# Substitutions in a nanobody against a putative transcriptional regulator from Nostoc

The target was a putative transcriptional regulator from Nostoc.

Target sequence: MESEFQCAKQVIALRKASGLNQRDFAKLVGIKQPQLARIESGKQVAKIETLAKLARSAGYDVEIRFVAPKGKRSHKVEPLRISAKELV

Starting nanobody: QVQLVESGGGLVQAGGSLRLSCAASGAFSSLSILTWFRQAPGKEREFVAAVVLGGGNTTYLPSVKGRFTISRDNAKNTVYLQMSSLKPEDTAVYYCGGVARLSRGSPEFKAYWGQGTQVTVSS

The two are predicted to dock like this:
């Protein structure tokens, strides 16, 4: 399942559960309303900074993990992890 | 699960002040957004103020900005709405709402609502 559709579903679910329209939710999160509308419609993949703002509004931190490709022996590579706190 | 209880409503003269409280019981730490709405008789429910509990970002209905302030006391699991310079048009039942993720890792959220507290502003 594509990541932009999964993000859009979670953003819509959070906003609707909060009872906020797009305008007020965008202000609360700290993004522009047209940007929120494109993210919710699946027309735009959120930038990492925007994803971090949305995730924090949902009660999450964002962690980015780099892993070895599937089917390749990964005997000496540790996953790389980057916290969303460092991206905002 | 979370229970939300509003208090602090009452009758006040125009120009006066009230502080509403929204006390949360249960898993307060699971709440991500807390909102205040109000509803006057015969009107649709209206957004008033919200806060992101993890980050502290706030936003307000334009007509109350500068008059109302949302704040919180994490030690008491309580969010406040400080209302000042009250006007008769602020008369409404005020509701506290909270949003929590259904379970850790779930893409779904649950909304919790209080029963409301009446605010009446006389001219």
């Amino acid at each position: 399942m594509e990541s932009e559709f999964q993000c859009a579903k979670q953003v819509i679910a959070l906003r609707k559960a909060s009872g906020l329209n797009q305008r007020d939710f965008a202000k609360l999160v700290g993004i522009k309303q047209p940007q929120l509308a494109r993210i919710e419609s699946g027309k735009q993949v959120a930038k990492i900074e925007t994803l971090a703002k949305l995730a924090r509004s949902a009660g999450y931190d964002v962690e980015i993990r780099f892993v070895a490709p599937k089917g390749k022996r990964s005997h000496k590579v540790e996953p790389l992890r980057i916290s969303a706190k460092e991206l905002v | 699960q979370v229970q939300l209880v509003e208090s602090g409503g009452g009758l006040v003269q125009a120009g006066g002040s009230l502080r509403l409280s929204c006390a949360a019981s249960g898993a307060f730490s699971s709440l991500s957004i807390l909102t205040w709405f109000r509803q006057a008789p015969g009107k649709e429910r209206e957004f008033v103020a919200a806060v992101v509990l993890g980050g502290g970002n706030t936003t307000y209905l334009p007509s109350v900005k500068g008059r109302f302030t949302i704040s919180r006391d994490n030690a008491k699991n309580t969010v406040y709405l400080q209302m000042s310079s009250l006007k008769p048009e602020d008369t409404a039942v005020y509701y506290c709402g909270g949003v929590a993720r259904l379970s850790r890792g779930s893409p779904e959220f649950k909304a919790y609502w209080g029963q409301g507290t009446q605010v009446t502003v006389s001219s």

All structures and binding effects described here were computed, and none was measured.

## Step 1: T59Y

The nanobody's Thr59, in CDR2, rested against the target's Lys27 and Leu28. With tyrosine there, predicted binding deteriorated sharply versus the starting design. No reliable pose emerged, so it is only an inference that the ring was too bulky. Threonine stayed.

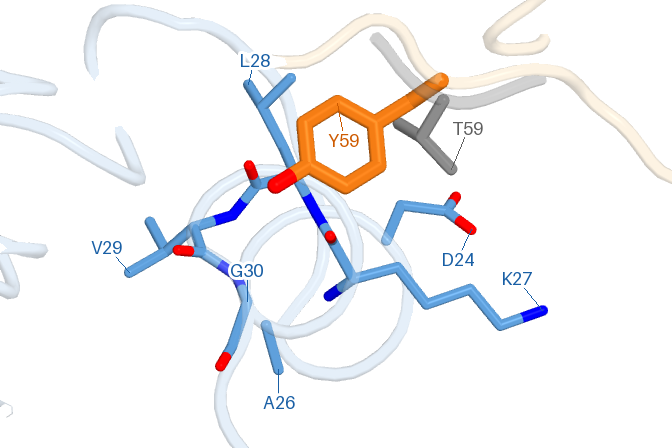
T59Y laid onto the earlier design's pose, with the old side chain gray, the new one orange and target residues, including Lys27 and Leu28, blue. These views use one predicted model apiece and draw its polar contacts as dashes; some don't hold up in repeat predictions, and the text doesn't count them.

## Step 2: N57A+V99S+R101W+P107H

Asn57 in CDR2 hydrogen-bonded to the backbone of target Leu28. In CDR3, Val99 touched the target's Ala17 and Ser18, Arg101 lay against and hydrogen-bonded to its Tyr60, and Pro107 met its Gln10. In predicted binding, the combination was a large setback from the starting design and was dropped. The variant could not be placed convincingly, and no single substitution could be blamed.

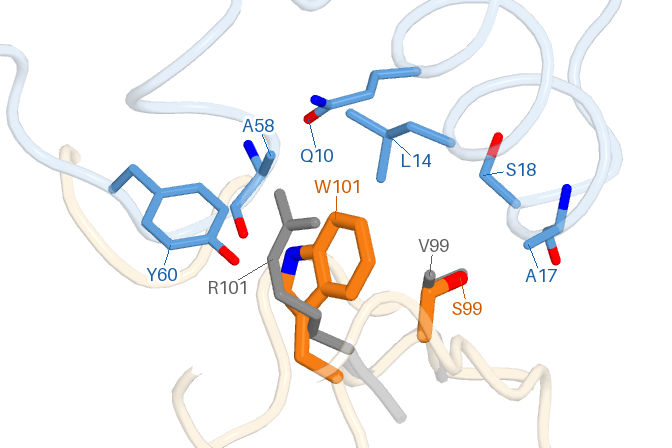
R101W and V99S laid onto the earlier pose, with target Ala17, Ser18 and Tyr60.

## Step 3: S32A

Ser32 in CDR1 hydrogen-bonded to the backbone of target Ser57 and touched the neighbouring Ala58. The prediction for S32A was essentially unaltered binding, so serine remained. Alanine kept the Ala58 contact without the hydrogen bond, suggesting that the hydroxyl contributed little.

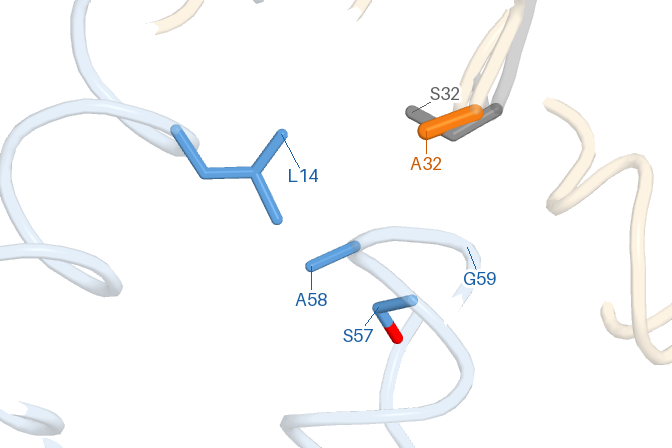
S32A beside target Ser57 and Ala58.

## Step 4: I33Y

Ile33 in CDR1 sat among the target's Leu14, Ser18, Leu28 and Ser57. With tyrosine, modelled binding fell far below that of the starting design, and isoleucine was retained. There was no dependable pose to inspect, but a long ring with a polar tip probably fitted poorly between the two leucines.

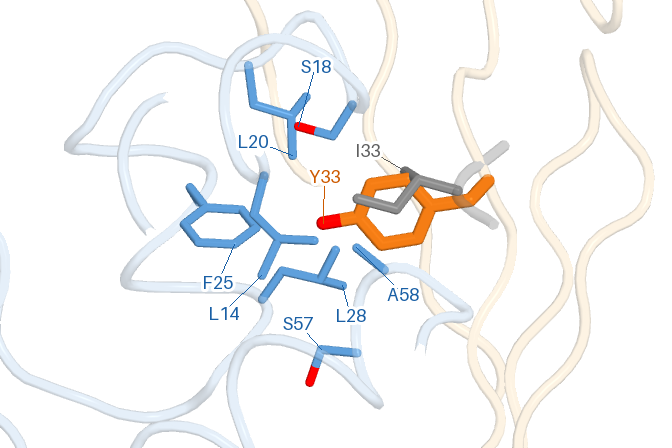
I33Y among target Leu14, Ser18, Leu28 and Ser57.

## Step 5: V52F+N57I+T58E+F109L

In CDR2, Val52 touched target Leu28 and Ser57, Asn57 bonded to that leucine's backbone, and Thr58 only grazed the same residue. Phe109 in CDR3 covered target Ala13, Leu14 and Ala58. In computed binding, this set was a long way backward from the starting design and was discarded. It gave no trustworthy complex. Crowding, a lost hydrogen bond, a new charge or reduced hydrophobic coverage could each have contributed.

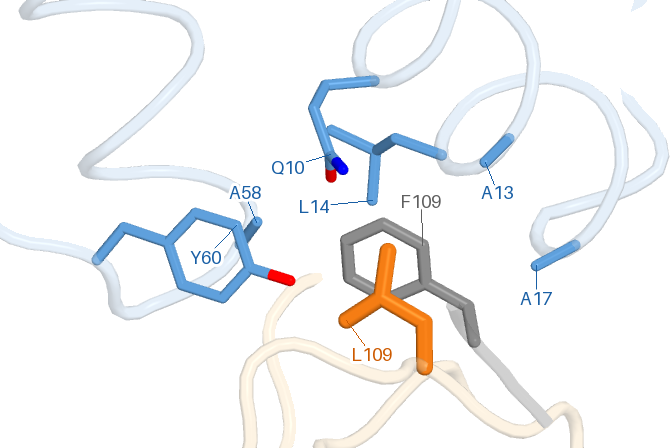
F109L with target Ala13, Leu14 and Ala58.

## Step 6: A50L

The methyl group of Ala50, in CDR2, met target Leu28. Modelling of A50L indicated severely impaired binding, leaving the starting design in place. The binding arrangement became uncertain, plausibly because a space suited to a methyl could not take leucine.

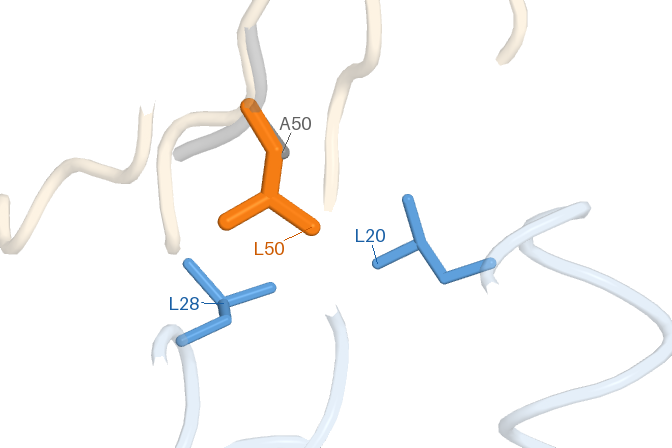
A50L laid onto the earlier pose, near target Leu20 and Leu28.

## Step 7: R101S

Arg101 in CDR3 leaned on target Tyr60 and hydrogen-bonded to it. With serine, predicted binding improved over the starting design, making this the best design so far. Ser101 gave up the packing but still bonded to Tyr60. Perhaps a short, neutral side chain supplied that bond without the cost of ordering a flexible, charged one.

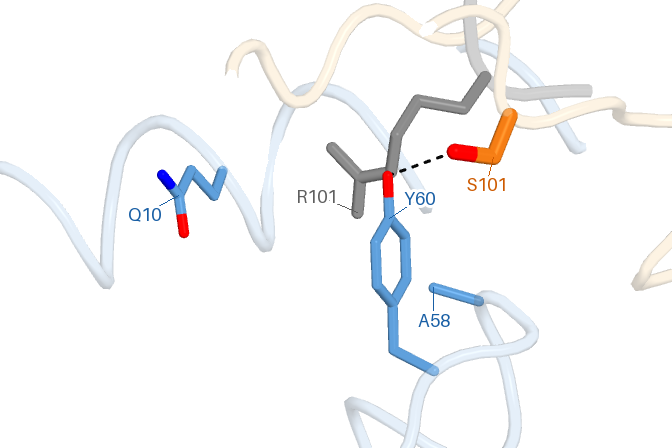
R101S with target Gln10, Ala58 and Tyr60.

## Step 8: P107Y

Pro107 in CDR3 rested on target Gln10. In predicted binding, P107Y was neither a gain nor a loss relative to the best design so far, and it was not kept. Tyrosine also touched Gln10, and the backbone of nanobody Gly54 gained a hydrogen bond to target Arg56. Apparently these changes brought no net benefit.

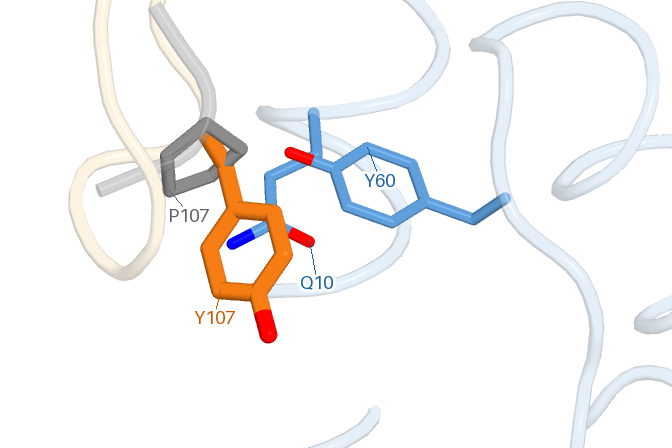
P107Y near target Gln10 and Tyr60.

## Step 9: P107L

The same proline, touching target Gln10, next became leucine. The calculation gave improved binding over the best design so far, and P107L was carried forward alongside R101S. Leu107 reached both Gln10 and Tyr60 on the target, while Tyr60 exchanged its hydrogen bond to nanobody Ser101 for one to the backbone of nanobody Ser106. Aliphatic packing against the ring probably helped, perhaps with some relaxation of the loop.

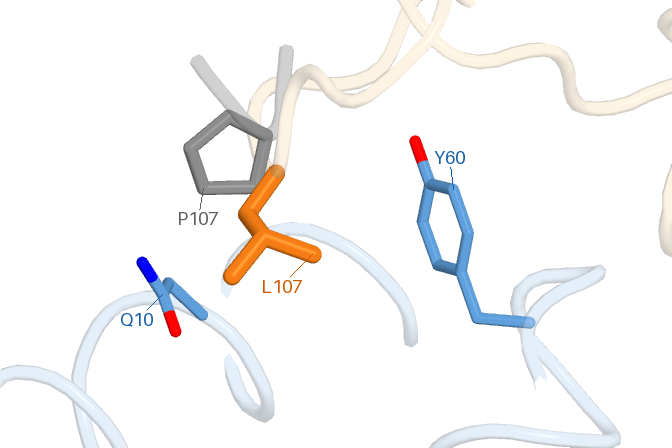
P107L near target Gln10 and Tyr60.

## Step 10: S32R

Ser32 in CDR1 still touched target Ala58 and bonded to the backbone of target Ser57. With arginine, computed binding deteriorated greatly versus the best design so far, so serine stayed. Arg32 touched Ala58 and bonded to that residue's backbone instead, but nanobody Ile33 lost contact with Ser57. The long side chain may have pushed its neighbour out of position.

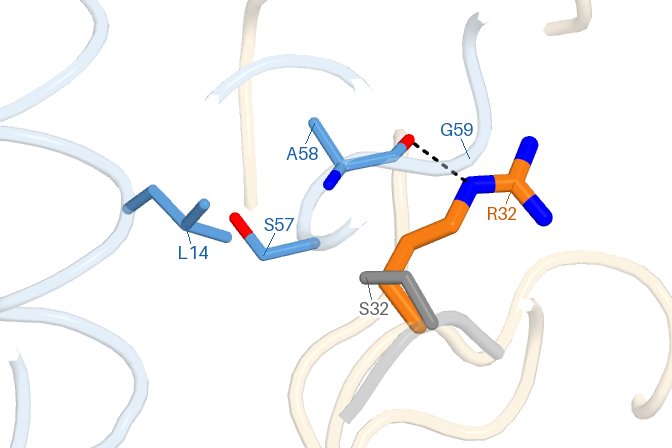
S32R beside target Ser57, Ala58 and Gly59.

## Step 11: S32L

Leucine then replaced the same serine, removing the hydroxyl that bonded to target Ser57. In modelled binding, S32L was a major loss relative to the best design so far and was set aside. Leu32 touched target Ala58, but nanobody Ile33 again parted from Ser57. Since alanine had been tolerated, size seemed to matter more than polarity here.

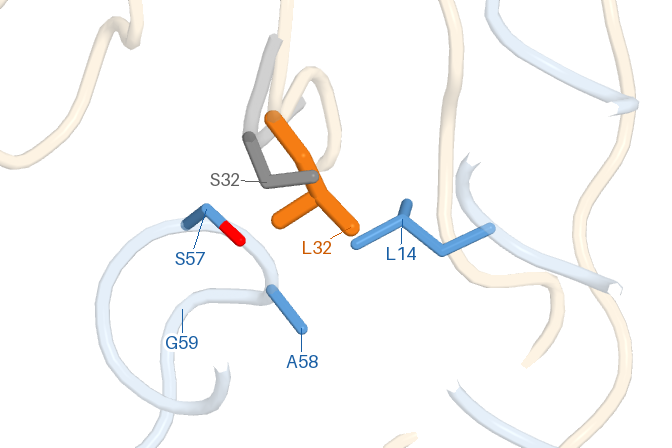
S32L beside target Ser57, Ala58 and Gly59.

## Step 12: L107S

Leu107 in CDR3 spanned target Gln10 and Tyr60. The prediction for L107S was impaired binding compared with the best design so far, and leucine was retained. Serine reached only Gln10, as proline and tyrosine had, supporting the idea that leucine's advantage lay in touching Tyr60.

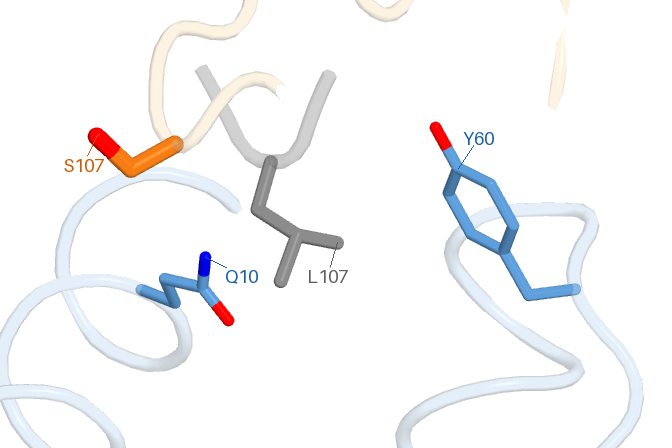
L107S near target Gln10 and Tyr60.

## Step 13: T59R+S101T+G105Q+A111M

Thr59 in CDR2 lay against target Lys27 and Leu28. In CDR3, Ser101 now just brushed target Tyr60, the Gly105 backbone hydrogen-bonded to that tyrosine, and Ala111 met target Ala17. With all four replaced, predicted binding dropped steeply versus the best design so far, and none was kept. No credible pose was found. Every substitution added bulk, making crowding plausible, although its source could not be isolated.

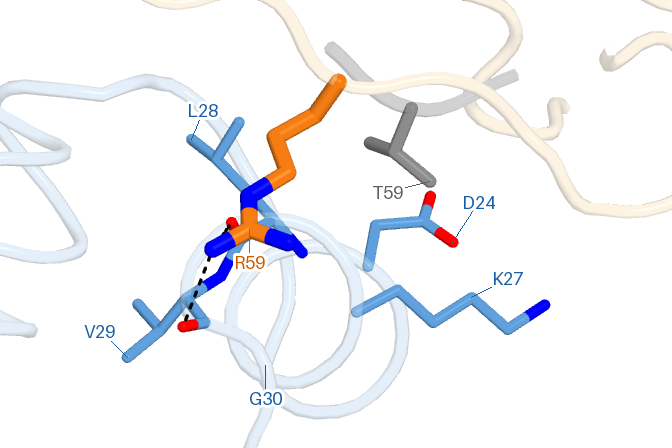
T59R with target Asp24, Lys27 and Leu28.

## Step 14: T35F

Thr35 in CDR1 made only marginal contact with target Ser18 and Leu20. In computed binding, T35F was a large setback from the best design so far, so threonine remained. The complex was too uncertain to interpret, but light contact probably did not mean there was room for a phenyl ring.

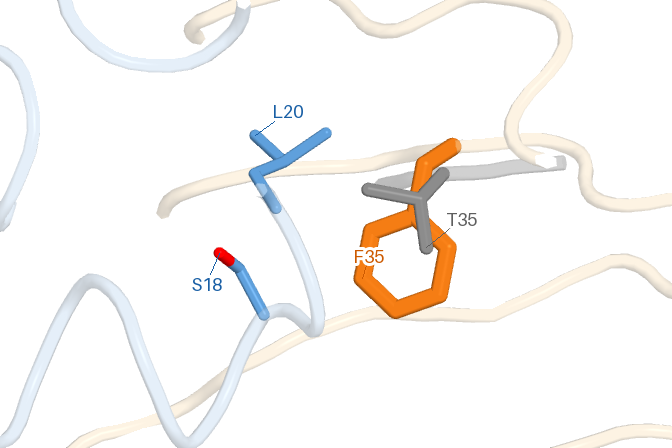
T35F next to target Ser18 and Leu20.

## Step 15: L34M+V52I+G54A+L102I

Val52 in CDR2 touched target Leu28 and Ser57, whereas Leu34 in CDR1, Gly54 in CDR2 and Leu102 in CDR3 had no persistent partner on the target. Modelling indicated improved binding over the best design so far, and all four substitutions were carried forward.

Ile52 kept valine's partners, Ala54 reached target Arg56, and framework Phe37 gained contact with target Leu20. Met34 and Ile102 still made no lasting contact. Small additions of carbon in CDR2 may have tightened the fit, but the credit belonged to the set as a whole.

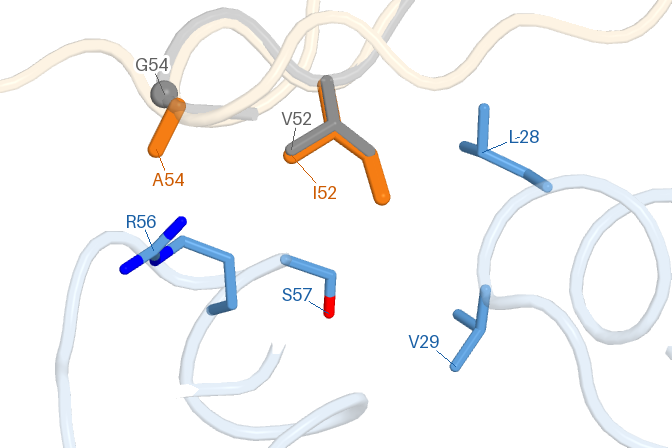
V52I and G54A with target Leu28, Arg56 and Ser57.

## Step 16: G55A

Gly55 in CDR2 skimmed target Arg56. With alanine, predicted binding held steady versus the best design so far, and glycine stayed. Ala55 also scarcely reached Arg56, so the added methyl probably buried little surface.

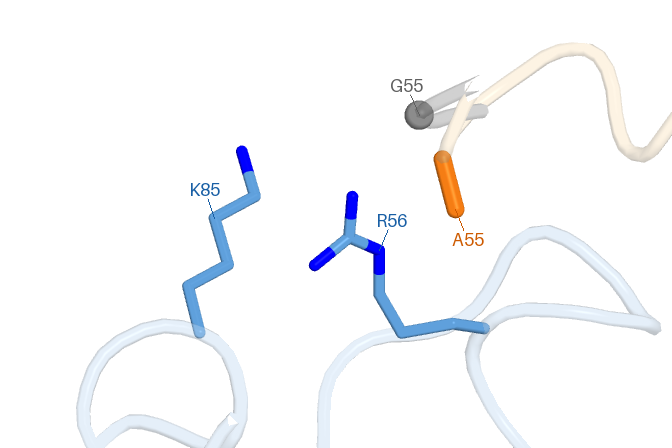
G55A with target Arg56 and Lys85.

## The final design

The overall best design carried L34M+V52I+G54A+R101S+L102I+P107L. It was predicted to bind far better than the starting nanobody, with a confidently modelled interface.

Final nanobody: QVQLVESGGGLVQAGGSLRLSCAASGAFSSLSIMTWFRQAPGKEREFVAAVILAGGNTTYLPSVKGRFTISRDNAKNTVYLQMSSLKPEDTAVYYCGGVASISRGSLEFKAYWGQGTQVTVSS

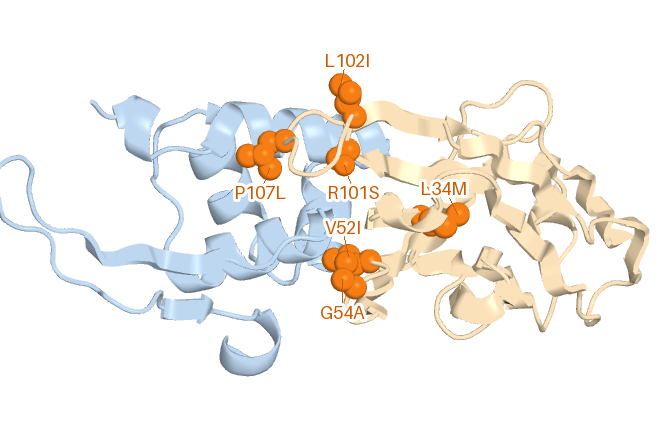
The whole final complex, with the target pale blue, the nanobody pale orange and side chains that differ from the start as orange spheres.

## What this target wants from a binder

The predictions favored a close-fitting, largely hydrophobic surface. The nanobody's Ile33, Ala50, Ile52 and Thr59 gathered compact side chains around target Leu28, whose backbone bonded to nanobody Asn57. Framework Phe37 and Phe47 supplied aromatic cover for target Leu20, while Val99, Phe109 and Ala111 in CDR3 lined the target helix from Ala13 to Ser18.

Near target Tyr60, the predictions preferred serine to arginine at nanobody position 101, and leucine to proline, tyrosine or serine at 107. Position 32 suited a small residue, either serine or alanine. Modest growth at 52 and 54 was favored only as part of a combined change.

The main thing to avoid, by these predictions, was substantial added bulk at nanobody positions 32, 33, 35, 50 and 59, where every single enlargement tried sharply weakened modelled binding.